# Mutating a nanobody against the transcriptional regulator Xre

The target was the HTH-type transcriptional regulator Xre from Eubacteriales.

Target sequence: MFGRRLRLLRELRRLTQEELSERLGVERTRYNKWENGVSEPSLMMLCKIADYFHVSTDYLLGRTNVLNSPGSKN

Starting nanobody, numbered sequentially like the target: QVQLQESGGGLVQAGGSLRLSCAASGNISGLSFMGWYRQAPGKEREFVAAIDIDGTTAYADSVKGRFTISRDNAKNTVYLQMNSLKPEDTAVYYCASIRSSYWGQGTQVTVSS

Co-folded model of the target and the binder:
Amino acid sequence: MFGRRLRLLRELRRLTQEELSERLGVERTRYNKWENGVSEPSLMMLCKIADYFHVSTDYLLGRTNVLNSPGSKN
Amino acid sequence: QVQLQESGGGLVQAGGSLRLSCAASGNISGLSFMGWYRQAPGKEREFVAAIDIDGTTAYADSVKGRFTISRDNAKNTVYLQMNSLKPEDTAVYYCASIRSSYWGQGTQVTVSS
């Protein structure tokens, strides 16, 4: 769930895994494991990913299909 | 070379429904990540919906609960079911191969009040 949504967001920005992992400050191999569902990021990294893409953590976690969250501050 | 052809646009009254289709042809071997964008007169093109080859979807907030993107991989066709249409949905709708930057010519959707 999370990994597939992470891939979708990366592809919307037309980024490679290497480019996005560099922008997030993680090794590409660690990032690849997230996309493939082998591991999950920390809660802090989850928030960093959400902030980078301007999407809610609810989208990343599969609780909504909407990219923009009007209530993100709550 | 890839060609994307939208169809299904038209004039519809507010509250109505339309189903857009996007058929892909040509050298389609690299097509996986597809989406719909729209552009109203005098406005910038905006994201509407996207679908990946594995069926993962995403939607703009403005169309949540009203639009549904789907795909038929055997036919290389992507659909946008548009329900509860509003006058602000009036735009030219473009199908795109997002990763490859191929775009269709667009289909006009006009929603009258």

All structures and binding effects described here were predicted by computation, not measured.

## CDR2 and the target's arginines

The first trial made D52K in the binder's CDR2, where the aspartate formed a salt bridge with target R7 and lay near the like-charged E11. If this mutation were made, the prediction said, binding would probably be severely compromised. No reliable complex emerged, and the starting design remained the incumbent, the best so far. Lysine would remove the salt bridge and set a positive charge beside R7, which probably outweighed any attraction to E11.

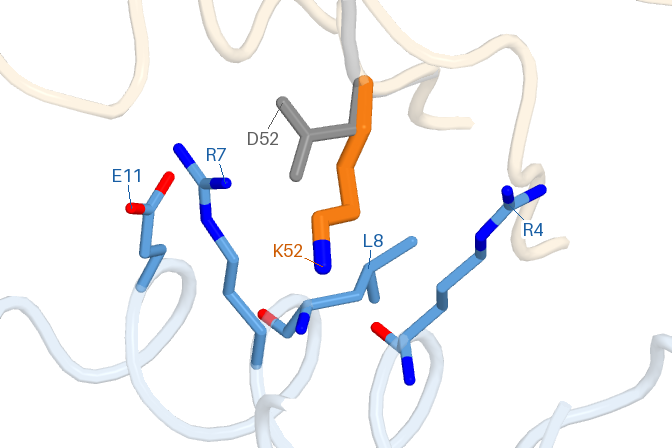
D52K laid onto the earlier design's pose, with the old side chain in gray, the new one in orange and target R4, R7, L8 and E11 in blue. The close-ups each come from a single predicted structure, whose polar contacts are dashed; only those that persist from model to model count as bonds in the text.

D54Y replaced another CDR2 aspartate, this one paired with target R4. The mutation was expected to raise affinity, and the variant became the incumbent. Tyrosine rested against R4, binder T57 gained a hydrogen bond to target N65, and D52 no longer crowded E11. An aromatic ring can lie along an arginine side chain, which may have been worth more than the lost salt bridge.

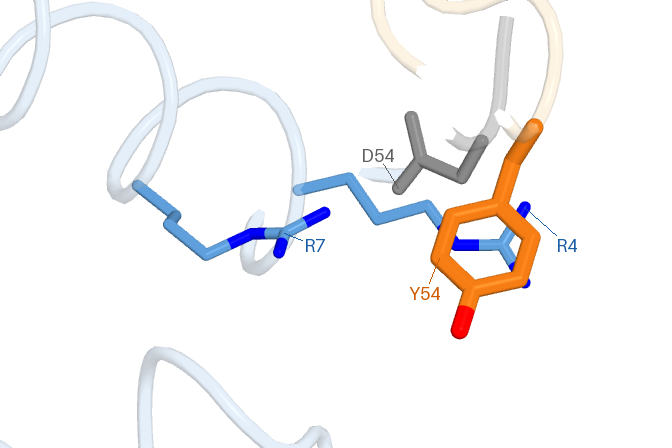
D54Y beside target R4 and R7.

## The target's loop and E11

Next came Y59F. Binder Y59, in CDR2, leaned on target N65 and made backbone-to-backbone hydrogen bonds with N65 and L67. In silico, the mutation left affinity about the same, and it was not kept. Phenylalanine preserved all these contacts, suggesting that the backbone and ring did the work and the hydroxyl added little.

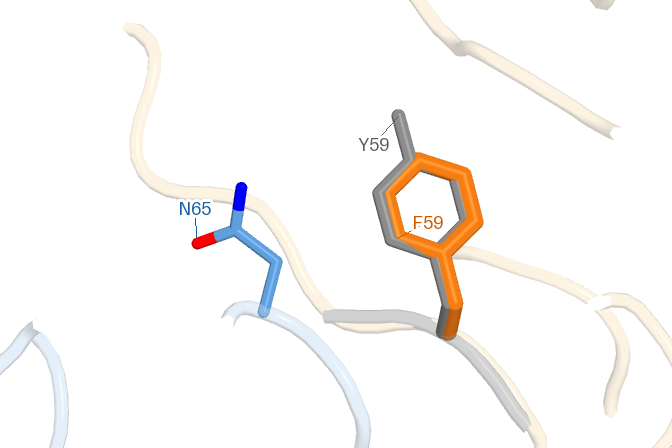
Binder Y59F beside target N65.

R99L altered CDR3, where the arginine lay against target E11 and formed a salt bridge with it. The computed verdict for binding was severe impairment, so the incumbent stood. The variant could not be placed on the target with confidence. Leucine offers nothing to a carboxylate, and the loss of a positive charge near E11 was a plausible cause.

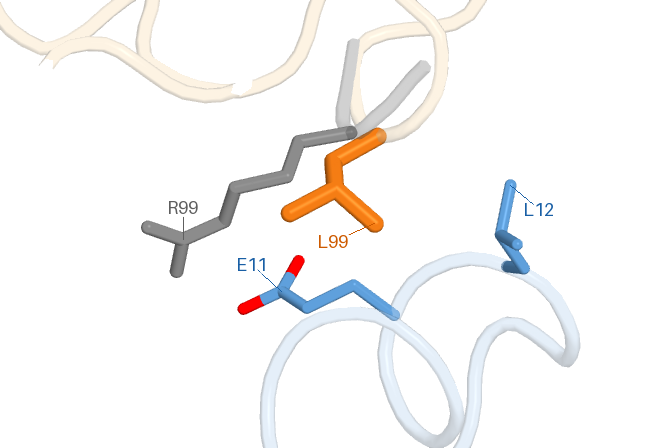
R99L laid onto the earlier design's pose, near target E11 and L12.

## Around target L8, L12 and R4

A58F changed a CDR2 alanine that nestled against target L8, Y59 and L67. With this mutation, modelled binding was badly compromised, and the variant was dropped. No trustworthy binding arrangement was found. The surroundings were hydrophobic, but a phenyl ring probably needed far more room than the methyl group had occupied.

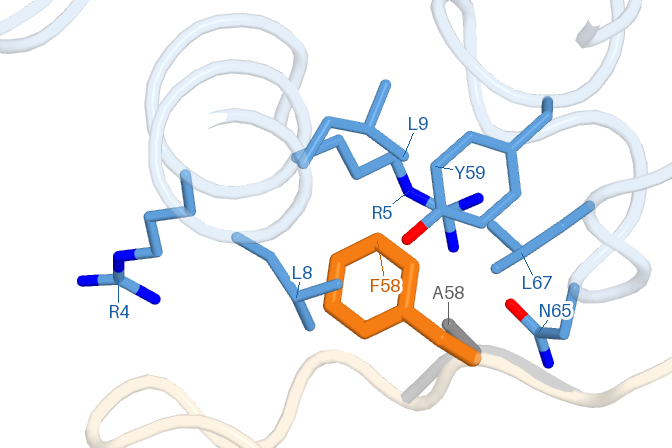
A58F laid onto the earlier design's pose, among target residues including L8, Y59 and L67.

A50L enlarged a CDR2 residue that only grazed target L12. It was expected to lower affinity and was not carried forward. The leucine reached target L8, L12 and P70, and binder T56 picked up L8. However, binder F47 lost L12 and L67, and T56 lost R4. The added bulk seems to have made its own contacts at its neighbours' expense.

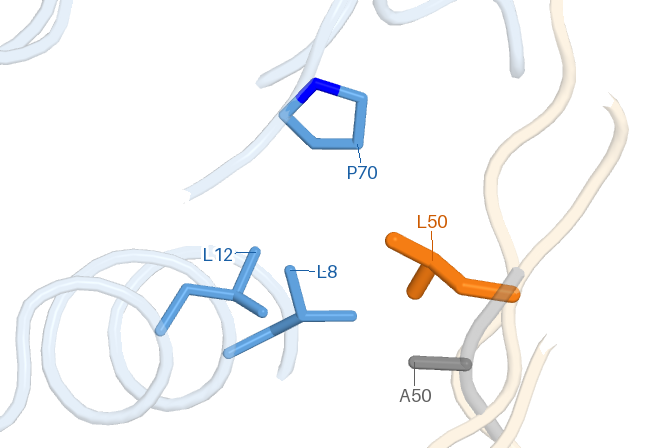
A50L with target L8, L12 and P70.

A58L put a branched aliphatic side chain in place of the alanine touching target L8, Y59 and L67. In silico, affinity fell sharply, and the incumbent was retained. The model again gave no dependable complex. Leucine matched the chemistry of these partners, so size was the likelier problem.

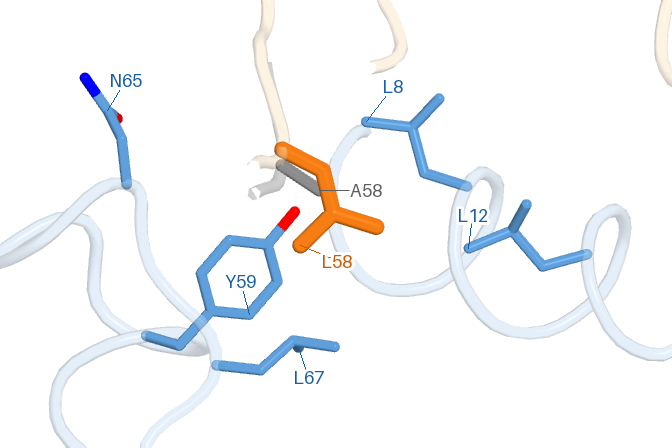
A58L among target L8, L12, Y59, N65 and L67.

Y54F removed the hydroxyl from the binder tyrosine resting against target R4. The predicted verdict was impaired binding, and tyrosine stayed. Phenylalanine still touched R4, so the contacts did not explain the difference. Tyrosine's more polar, electron-rich ring may simply suit a charged neighbour better.

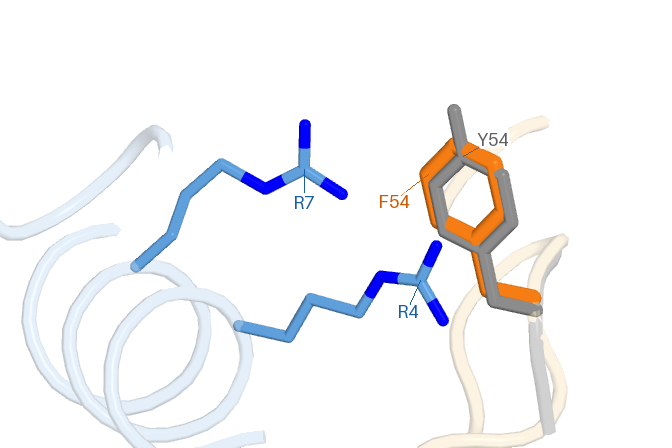
Y54F beside target R4 and R7.

A58N introduced a polar amide where the binder's alanine met target L8, Y59 and L67. If it were made, binding would probably suffer greatly, according to the model, and it was discarded. No credible pose was obtained. Asparagine is larger than alanine and would also be costly to bury without hydrogen-bond partners.

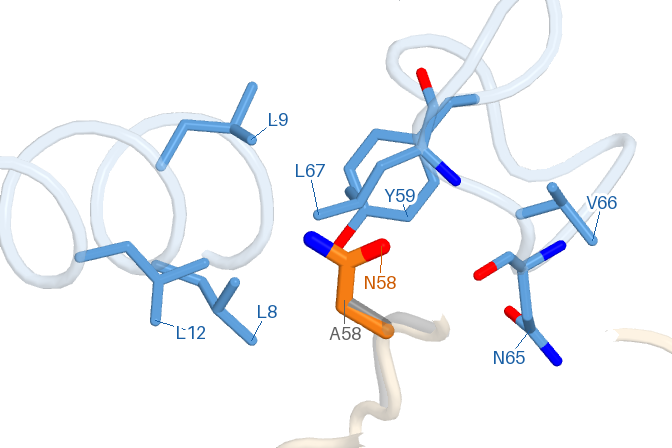
A58N laid onto the earlier design's pose, among target residues including L8, Y59, N65 and L67.

A58M placed a flexible, unbranched side chain against the same target trio of L8, Y59 and L67. It was expected to lower affinity greatly, and alanine remained. The binding mode was once more unresolved. Aromatic, branched, polar and flexible replacements had now fared alike, and since all were larger than alanine, lack of space was the simplest explanation.

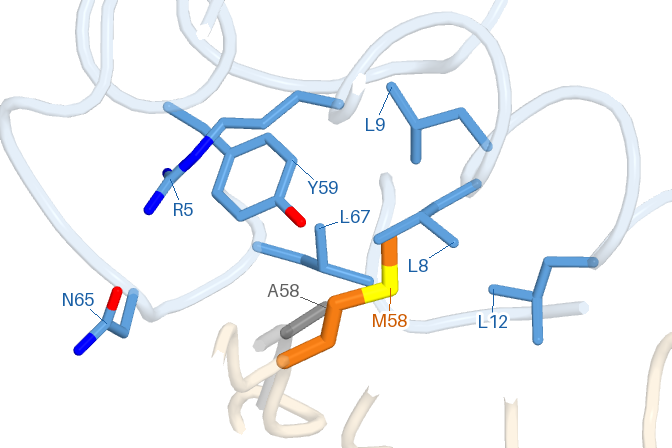
A58M among target residues including L8, L12, Y59 and L67.

## CDR1 and CDR2 near target R7

F33V shrank a CDR1 residue that contacted target R7, L8 and E11 in the incumbent. In silico, the mutation raised affinity, and the new incumbent carried D54Y/F33V. Valine kept L8 and E11 but no longer reached R7. Binder A58 also lost touch with target L8, as did binder D61 with N68. These losses did not account for the gain, though a compact side chain may have fitted the helix surface with less strain.

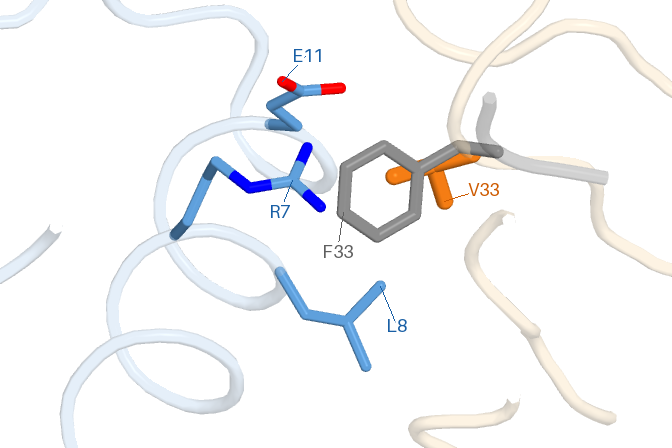
F33V with target R7, L8 and E11.

D52V put a small hydrophobic residue in place of the binder aspartate bridged to target R7. The computed verdict was a large impairment of binding, and the mutation was rejected. The variant had no convincing docked arrangement. Because valine is neutral, this suggested that losing the carboxylate was damaging even without added repulsion.

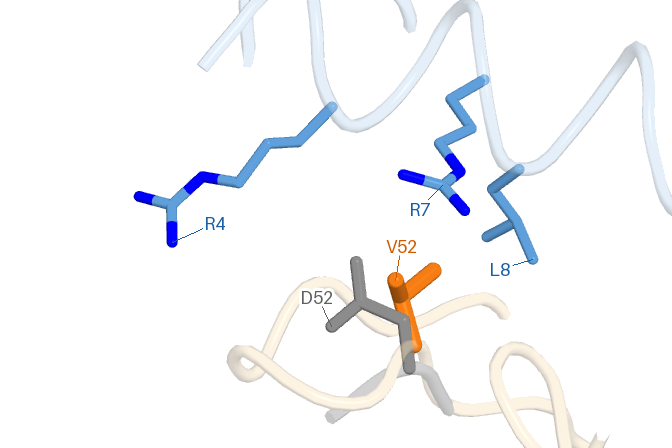
D52V near target R4, R7 and L8.

D52R exchanged that same partner of target R7 for an arginine. Were this done, modelled binding would probably be heavily compromised, so the incumbent was unchanged. Its placement on the target was uncertain. Lysine, valine and arginine had all removed a negative charge from beside an arginine-rich helix, and that shared loss was the likely cause.

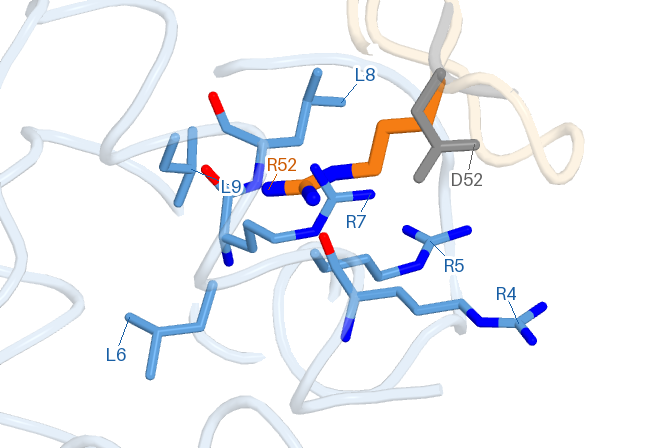
D52R laid onto the earlier design's pose, near target residues including R4, R5 and R7.

## The CDR2 strand and CDR3

T57I changed a CDR2 threonine whose contact in the incumbent was a backbone hydrogen bond to target Y59. It was expected to raise affinity and joined D54Y/F33V in the new incumbent. Isoleucine kept that bond and settled against target N65, while binder Y59 gained contact with target V66. Like threonine, isoleucine is β-branched and suits a strand, and its larger nonpolar surface probably improved the fit against the target's loop.

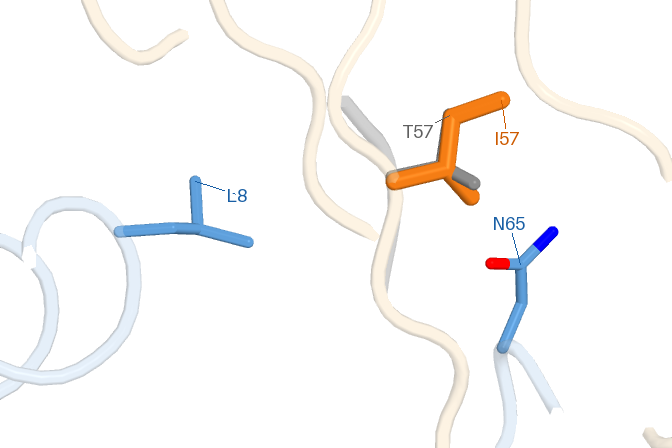
T57I with target L8 and N65.

T56V altered the neighbouring binder threonine, which sat against target R4, R5 and L8. In silico, affinity was essentially unaltered, and threonine was retained. Valine reproduced the same contacts. The two residues have nearly the same shape, which appeared to matter more here than the hydroxyl.

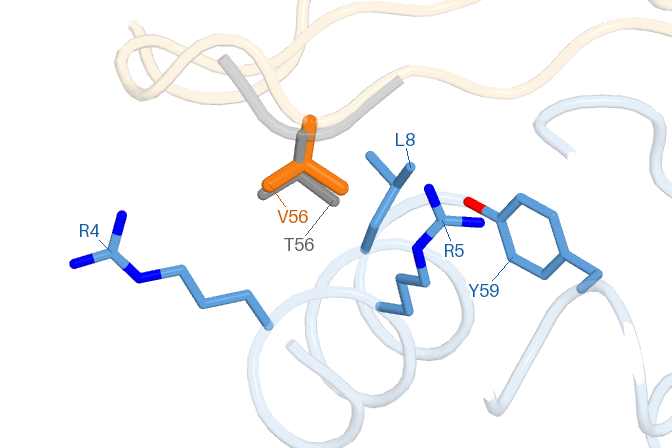
T56V among target R4, R5, L8 and Y59.

R99K returned to CDR3. In this incumbent, the arginine no longer bridged to target E11 and instead lay near the like-charged R7. The predicted verdict was no real change in binding, and arginine stayed. Lysine only brushed E11. Together with the leucine result on an earlier incumbent, this hinted that a long, positively charged side chain mattered more than any particular salt bridge.

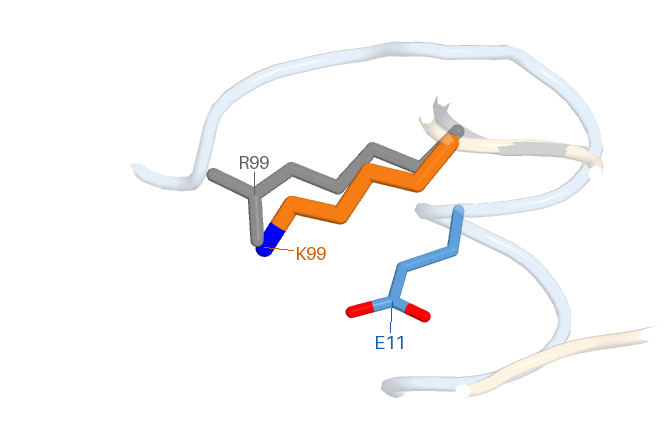
R99K near target E11.

I57V shortened the binder isoleucine that touched target N65 and hydrogen-bonded through its backbone to target Y59. If it were made, the prediction indicated, binding would probably be about the same, and the incumbent stood. Valine held both interactions. A nonpolar, β-branched residue seemed sufficient, with isoleucine's extra carbon contributing little.

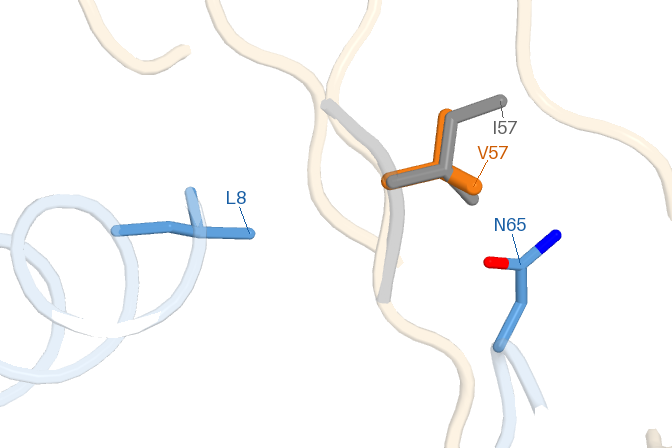
I57V with target L8 and N65.

## The resulting complex

The best design overall carried F33V/D54Y/T57I. Its predicted binding was far better than that of the starting nanobody, and its interface was modelled with confidence.

Final sequence: QVQLQESGGGLVQAGGSLRLSCAASGNISGLSVMGWYRQAPGKEREFVAAIDIYGTIAYADSVKGRFTISRDNAKNTVYLQMNSLKPEDTAVYYCASIRSSYWGQGTQVTVSS

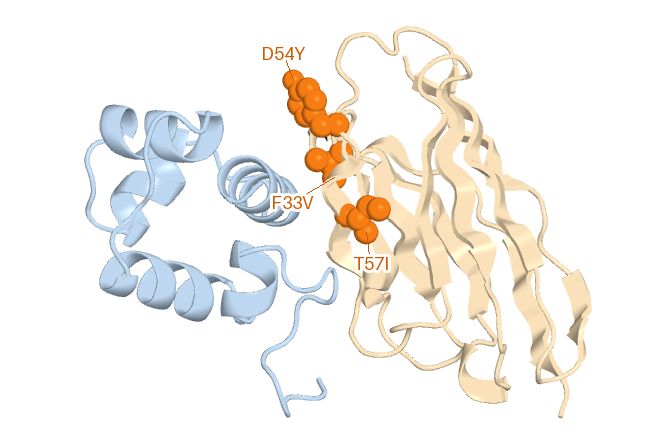
The whole final complex, with the target in pale blue, the binder in pale orange and the side chains that differ from the start as orange spheres.

## What the target wants from a binder

The predictions favored a close fit to the target's helical surface from R4 to L12 and to its loop from N65 to N68, with CDR2 carrying much of the interface. Along the helix, they preferred tyrosine at binder position 54 against R4, over both aspartate and phenylalanine. Valine was preferred to phenylalanine at 33, against L8 and E11, and either threonine or valine served at 56.

Toward the loop, the models favored isoleucine or valine at binder position 57 and accepted tyrosine or phenylalanine at 59. Both positions made backbone hydrogen bonds, 57 to target Y59 and 59 to target N65 and L67. Binder F47 and I98 covered target L12, D61 and K64 met V66, and S101 hydrogen-bonded to R14, although none of these was tested by mutation.

The predictions also favored arginine or lysine at binder position 99 and aspartate at 52. The evidence for D52 came from its replacements, since its salt bridge with target R7 did not appear in the final model. The changes to avoid were removing either charge and enlarging the binder's alanines at 50 and, above all, 58, where even hydrophobic side chains seemed too big for the hydrophobic site.